Student: This site on a winged helix-turn-helix transcriptional regulator from Parabacteroides mixes greasy side chains with acidic ones. How can a nanobody cover it without burying unpaired charges?

Target: MNDSELRDKDVDAVRYLGKRYIKFPWAIINRMLDANQRERRLGFVHMVLFVSSNFMDGKSVVNGKVNVCDTGEFVSTYEDLAALLDLSTSTLRRCVQELREAGLVDIDRASDASRFHVNGYEAFMRGTETGTFPQNSPGKNHHSAEKLKEEELRRFGDQKPRTDLLD

Starting nanobody: EVQLVESGGGLVQPGGSLRLSCVGSGRIDIIRVMGWYRQAPGQEPEFLARIYRSGRIDYADSVKGRFTISRDLAKSTVYLQMDYLKPEDTAVYYCNALLLGPEGQAWGQGTQVTVSS

Co-folded model of the target and the binder:
């Protein structure tokens, strides 16, 4: 055995970094590092939408309702998305509107939620512009929408959680 | 995938106190927000409190001043201290986590709190 095995500090760093990764656009990373605070915020909003999007066609359950959620889509309420980003809902709506005006995101209505479309997601993830990289596997199988809806209904019935502070 | 397990529910007299715990396991690295909801029979679920990764806290007006959320990051645990309990606080209490990634969120199984009059 030679000394080319990992150094002690490399072993410690790998434990912190883990083994999971995702294919992710440098453009969003660069925006998250912009000198302008508004640009950084747009980058973070775009990042969360990108990494939260489904990697394949499917469904999502929000507030007991089953919604179509295809590749490059994320279904959420503005309240939950704002909480995820630690933003006010008004700030989040402004950011989403700016991303939409730039053609980076589209939104349509889902049942008691919004469906966010991350434009360019599928084309980017196919890797047509660069060499093939191992993609971050989900590391698990996603449950069917019916199973997820049954679980939520078991907990809440046909009621949905209210979020009194997120308006 | 993230699993949440609540504990600490039970029967308490009006004016009493309880402390709920919620332990997260699995992919805890993607948890961004943890919080508490409750649902009484025949009622819609109600938001109570949440704590953000930054440490910022939000409370529903209905429980502000009586309930306190806190966390232990090393244990991936969030707590809800409930003081001055009233019969109208009787409900099943649920832990919730908002997650980065397609899963979006996770819910616990719930713990019953009963405040007898």
């Amino acid at each position: 055995m030679n000394d080319s095995e990992l150094r002690d500090k490399d072993v410690d760093a790998v434990r912190y970094l883990g083994k999971r990764y995702i294919k992710f656009p440098w453009a969003i990373i660069n925006r998250m590092l912009d000198a302008n605070q508004r640009e950084r915020r747009l980058g973070f909003v775009h990042m969360v939408l990108f990494v939260s999007s489904n990697f394949m066609d499917g469904k999502s359950v929000v507030n007991g309702k089953v919604n179509v959620c295809d590749t490059g889509e994320f279904v959420s309420t503005y309240e939950d998305l704002a909480a995820l980003l630690d933003l006010s809902t008004s700030t989040l709506r402004r950011c989403v509107q700016e991303l939409r005006e730039a053609g980076l995101v589209d939104i349509d209505r889902a049942s008691d939620a919004s469906r966010f479309h991350v434009n360019g997601y599928e084309a980017f993830m196919r890797g047509t512009e660069t060499g093939t990289f191992p993609q971050n596997s989900p590391g698990k199988n996603h449950h069917s929408a019916e199973k997820l809806k049954e679980e939520e209904l078991r907990r809440f019935g046909d009621q949905k959680p209210r979020t009194d502070l997120l308006d | 995938e993230v699993q949440l397990v609540e504990s600490g529910g039970g029967l308490v007299q009006p004016g009493g106190s309880l402390r709920l715990s919620c332990v997260g396991s699995g992919r805890i690295d993607i948890i961004r927000v943890m919080g508490w909801y409750r649902q009484a029979p025949g009622q819609e679920p109600e938001f109570l409190a949440r704590i953000y990764r930054s440490g910022r806290i939000d409370y529903a007006d209905s429980v502000k001043g009586r309930f306190t959320i806190s966390r232990d990051l090393a244990k991936s645990t969030v707590y809800l201290q409930m003081d001055y309990l009233k019969p109208e606080d009787t409900a099943v209490y649920y832990c919730n986590a908002l997650l980065l990634g397609p899963e979006g969120q996770a819910w616990g199984q719930g713990t019953q709190v009963t405040v007898s009059s």

Tutor: That is the chemical problem. Every structure and outcome here is a model's prediction, with no binding measured. Numbering runs sequentially along each chain, not by an antibody scheme.

Initially, the binder's CDR2 faces the target's Asp80 and Asp86, CDR1 touches Ala83 and Leu84, and CDR3 reaches Val48, Val51 and Ser52. Each step edits the working design, the best so far.

Student: What comes of D58E in CDR2, with G101S and E103Y in CDR3?

Tutor: The variant ranks far worse, with no reliable pose. Of these binder residues, only Gly101 had a steady contact, a backbone hydrogen bond to the target's Ser52. Serine might restrict that backbone, but the edits cannot be separated.

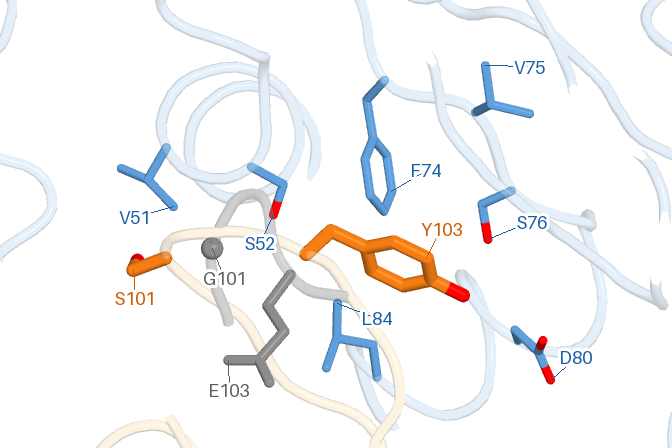
E103Y and G101S on the earlier pose near the target's Ser52 and Phe74, with old side chains gray, new ones orange and target residues blue. Only one of the repeated predictions is pictured each time, with dashes for its possible hydrogen bonds; the text follows the consensus of the predictions, so the two can differ.

Student: And E103F with Q105H, both in CDR3?

Tutor: Predicted binding is improved, and this becomes the working design. Glu103 had no steady partner, whereas Phe103 packs against the target's Ser144 and Leu148. Gln105 only grazed the target's Asp80, while His105 hydrogen-bonds to it and touches Thr163. Either edit could be responsible.

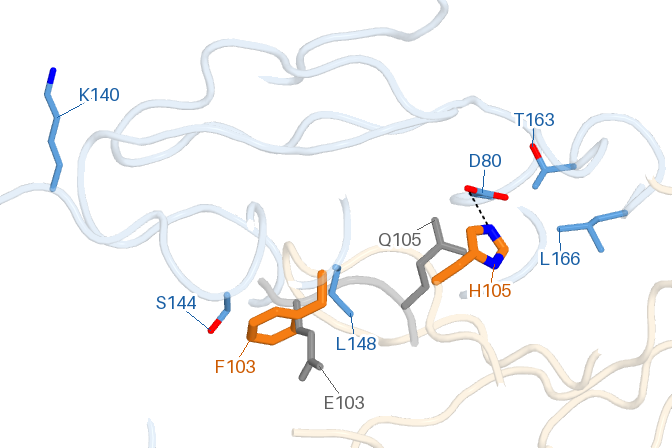
E103F and Q105H with the target's Asp80, Ser144, Leu148 and Thr163.

Student: What about Y52R in CDR2, plus L99I and G104S in CDR3?

Tutor: Predicted affinity increases, so all three carry forward. Arg52 keeps tyrosine's packing on the target's Ala83 and Asp86, adding a salt bridge to Asp86 and a hydrogen bond to Leu87's backbone. Position 99 still just brushes the target's Leu84, and 104 has no steady partner, making arginine the likeliest contributor.

The pose also shifts. The binder's framework Glu44 and Pro45 meet the target's Lys65 and Asn63, respectively, and Phe103 now lies against Phe74, Asp80, Leu81 and Leu84.

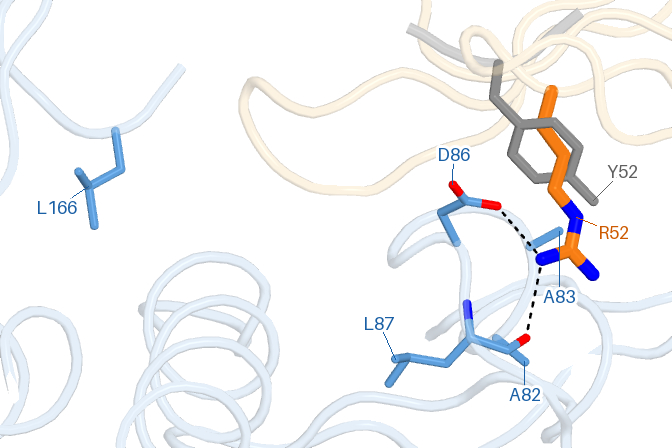
Y52R with the target's Ala83, Asp86 and Leu87.

Student: Suppose we make I28L in CDR1 and L100I in CDR3?

Tutor: That ranks worse. Position 28 has no steady contact either way, and Ile100 touches the target's Val48 as leucine did. Framework contacts with the target's Lys65 and Asn63 vanish, for no evident local reason.

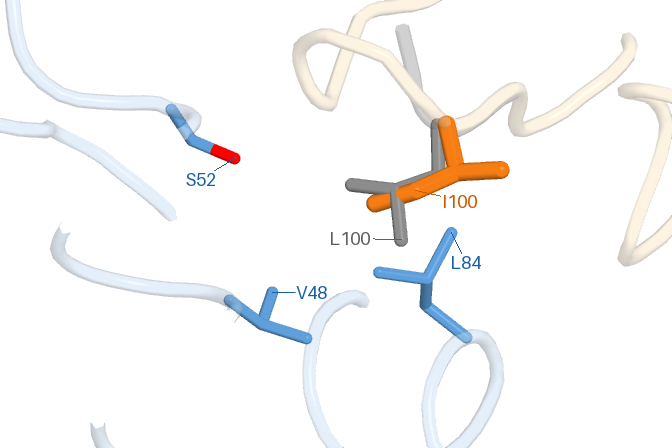
L100I with the target's Val48, the old binder overlaid on the new pose.

Student: How do I99L, G101H and H105D fare in CDR3?

Tutor: Predicted binding is sharply reduced, and the pose is uncertain. Gly101's backbone had bonded to the target's Arg20, and His105 to Asp80. Aspartate at 105 would face another carboxylate, so repulsion is plausible, though untested alone.

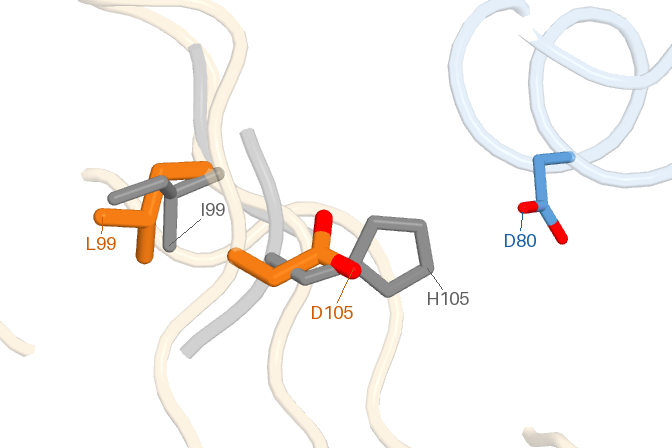
H105D and I99L on the earlier pose, with the target's Asp80.

Student: What happens with R32A in CDR1 and L100I?

Tutor: Predicted affinity decreases steeply. Arg32 packed against the target's Leu84 and hydrogen-bonded to its backbone; alanine, short and lacking a side-chain donor, hardly reaches it. The pose shifts, and Ile100 loses the target's Val48.

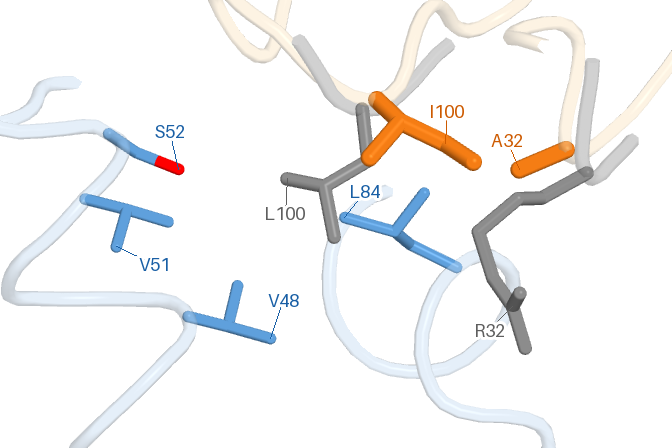
L100I and R32A with the target's Val48 and Leu84.

Student: And R52L, I99L and L100V together?

Tutor: They rank far worse, yielding no trustworthy pose. Leucine cannot supply Arg52's bonds to the target's Asp86 and Leu87, and valine shortens the side chain that reached Val48. Both may matter.

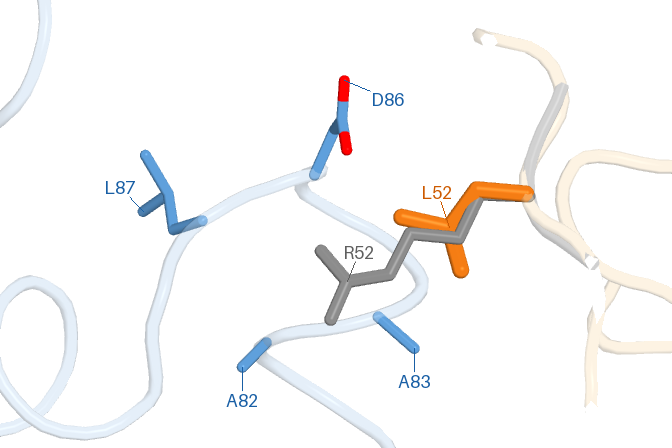
R52L on the earlier pose, with the target's Asp86 and Leu87.

Student: What if R32A is paired with R52L?

Tutor: Predicted binding is greatly reduced, with no dependable placement. Both arginines donated hydrogen bonds to the target's backbone, at Leu84 and Leu87. Nonpolar replacements cannot, and they also remove positive charge near an acidic patch.

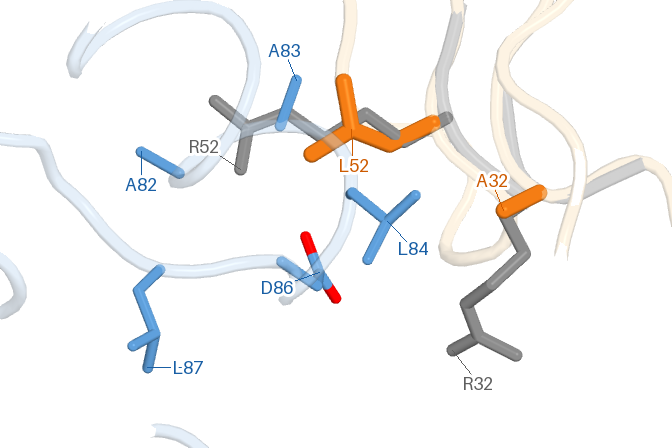
R52L and R32A on the earlier pose, with the target's Leu84, Asp86 and Leu87.

Student: Take R50K in CDR2, with L98G and F103G in CDR3.

Tutor: This ranks far worse, and no convincing pose emerges. Arg50 formed a salt bridge with the target's Asp80, which Leu98 and Phe103 packed against. Lysine keeps the charge but changes its geometry, while the glycines remove packing and may loosen the loop.

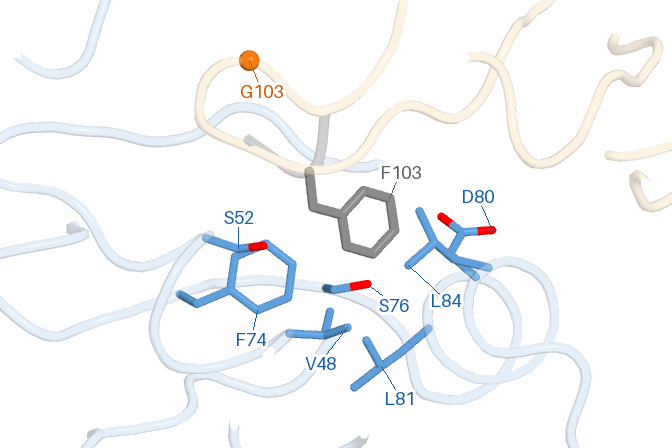
F103G on the earlier pose, with the target's Phe74, Asp80, Leu81 and Leu84.

Student: Where do R52M and D58Y leave CDR2?

Tutor: Predicted affinity decreases markedly. Met52 still touches the target's Ala83 but loses Asp86 and Leu87, suggesting that length cannot replace arginine's polar tip. Asp58 skimmed Ala83; Tyr58 finds no steady partner. In the shifted pose, the binder's Arg56 pairs with Asp86, evidently without compensating.

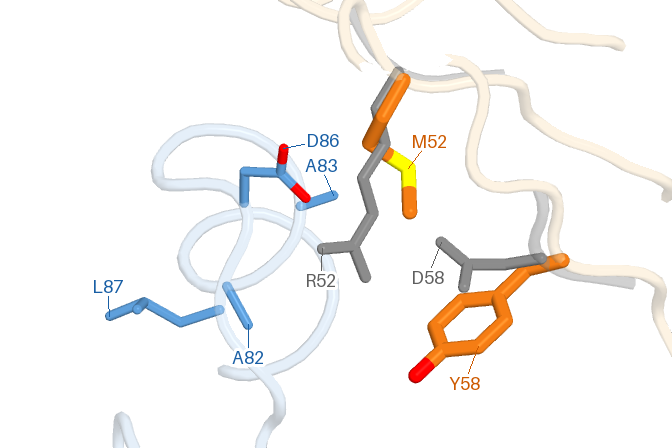
R52M and D58Y with the target's Ala83, Asp86 and Leu87.

Student: What about R50Y, L98I and, in CDR3, P102S?

Tutor: Predicted binding is much reduced. Tyr50 hydrogen-bonds to the target's Asp80, but the salt bridge is gone. Position 98 trades the target's Asp80 for Leu84, and 102 trades packing on Ser52 for a backbone bond with Val51. Neutral bonds may be poor substitutes for the charge pair.

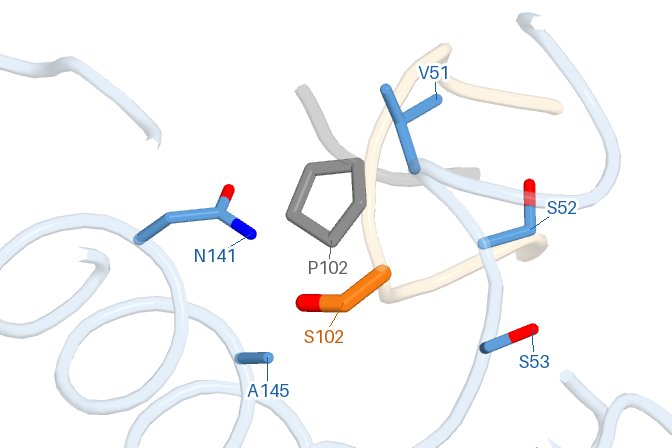
P102S with the target's Val51 and Ser52, the old binder overlaid on the new pose.

Student: And R32F, R52Y and H105Q?

Tutor: The combination ranks far worse, without a credible pose. It replaces residues that bonded to the target's Leu84, Asp86 and Asp80. Tyr52 and Gln105 coexisted in the starting design, which casts suspicion on Phe32, although their surroundings have since changed.

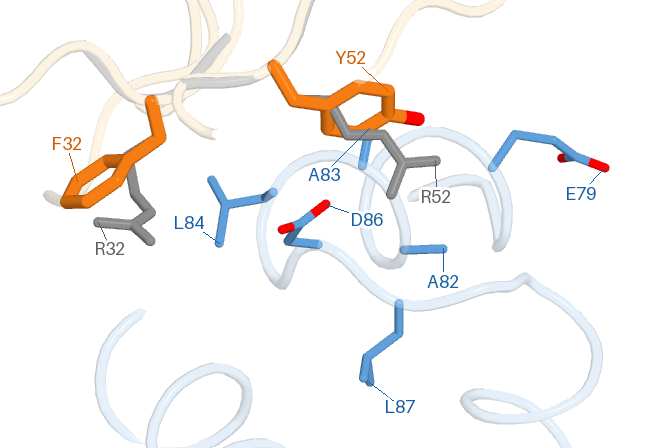
R52Y and R32F on the earlier pose, with the target's Leu84 and Asp86.

Student: How about S54N and R56H in CDR2?

Tutor: Predicted affinity decreases. Asn54 preserves serine's hydrogen bond to the target's Asp86, and His56, like arginine, only skims that region. Less positive charge might matter, and framework contacts with the target's Lys65 and Asn63 also disappear.

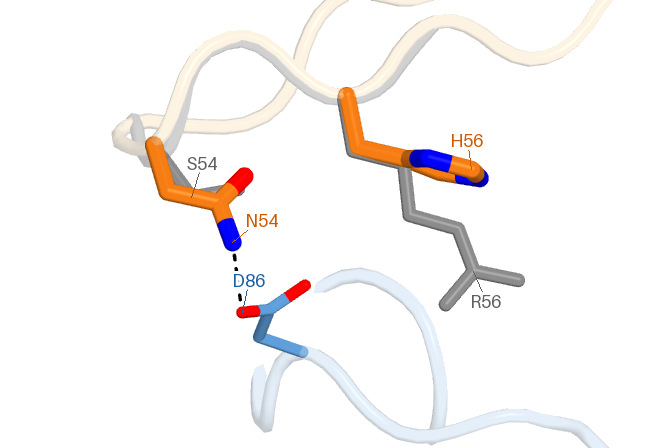
S54N and R56H with the target's Asp86, the old binder overlaid on the new pose.

Student: What does V33Y in CDR1 do alongside R56M and G101F?

Tutor: Predicted binding is heavily reduced. Tyr33 touches the target's Ala83 as valine did, Met56 grazes Asp86, and Phe101 exchanges the Arg20 bond for packing on Met47 and Val51. The pose shifts, pulling the binder's Leu98 and Leu100 off their partners, perhaps through crowding.

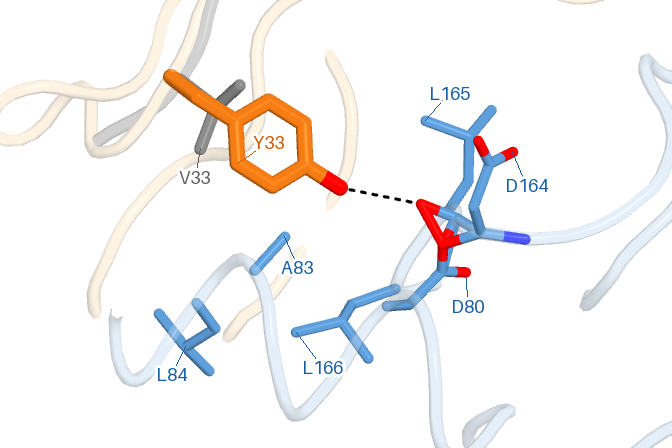
V33Y with the target's Ala83, the old binder overlaid on the new pose.

Student: And D58I with F103L?

Tutor: They rank far worse. Ile58 scarcely reaches the target's Glu79. Leu103 retains the target's Phe74 and Leu84 but loses Asp80, Leu81 and the backbone bond to Ser52. The binder's Arg32 also loses its hydrogen bond. Which edit drives this is unclear.

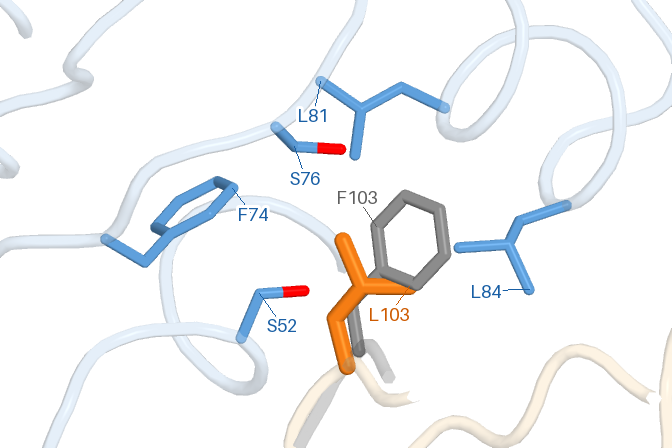
F103L with the target's Ser52, Phe74 and Leu84, the old binder overlaid on the new pose.

Student: What follows from I99V with G101F?

Tutor: Predicted binding is reduced. Val99 brushes the target's Leu84 much as isoleucine did, while Phe101 gains Met47 but loses the Arg20 bond. Every variant replacing Gly101 has ranked worse, so its flexibility may matter, though it never changes alone.

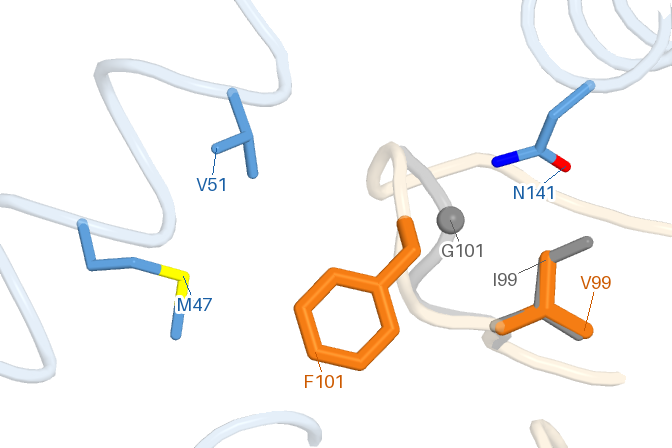
G101F and I99V with the target's Met47, the old binder overlaid on the new pose.

Student: And L100I with F103E?

Tutor: Predicted affinity increases, and both edits enter the working design. Ile100 keeps the target's Val48. Glu103 has no steady contact, giving up phenylalanine's packing, and the backbone bond to the target's Ser52 passes to Gly101. These contacts don't explain the gain. L100I also appeared in worse variants, so its effect may depend on its companions.

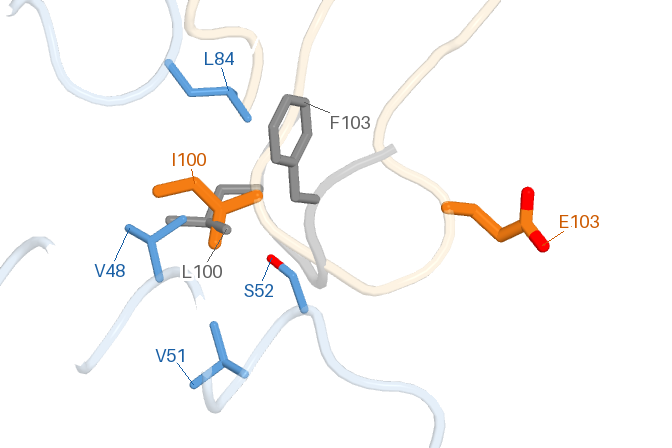
F103E and L100I with the target's Val48, Ser52 and Leu84.

Student: Which design is best overall?

Tutor: That last one, which ranks far better than the start and has a confidently predicted interface. It carries Y52R, L99I, L100I, G104S and Q105H, with position 103 back to glutamate.

Final nanobody: EVQLVESGGGLVQPGGSLRLSCVGSGRIDIIRVMGWYRQAPGQEPEFLARIRRSGRIDYADSVKGRFTISRDLAKSTVYLQMDYLKPEDTAVYYCNALIIGPESHAWGQGTQVTVSS

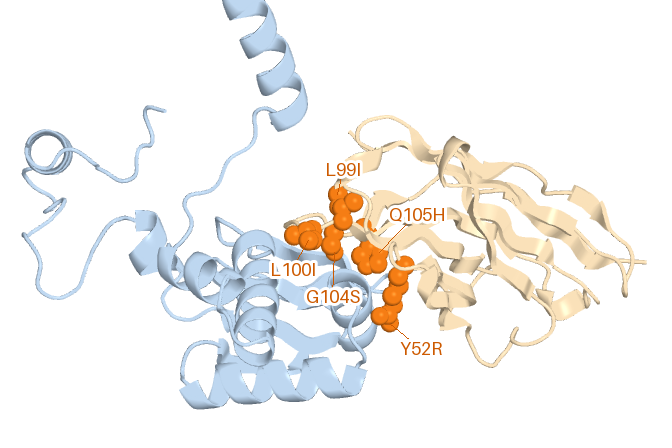
The final complex, with the target pale blue, the binder pale orange and side chains differing from the start as orange spheres.

Student: So what does this target want?

Tutor: The predictions favor positive charges and hydrogen-bond donors around its aspartates: the binder's Arg50 and His105 at Asp80, and Arg52 and Ser54 at Asp86. Beside these, they favor the binder's Arg32 and Leu98 against the target's Leu84, compact Val33 against Ala83, and an aliphatic residue at 100 against Val48. Gly101 and Pro102 fit against the target's Ser52, and Ser104 against Phe74, while 103 needs no steady contact.

They disfavor removing the arginines at 32, 50 or 52, putting an acid at 105, or adding bulk at 33 or 101. Because edits always came in groups, each preference remains an inference.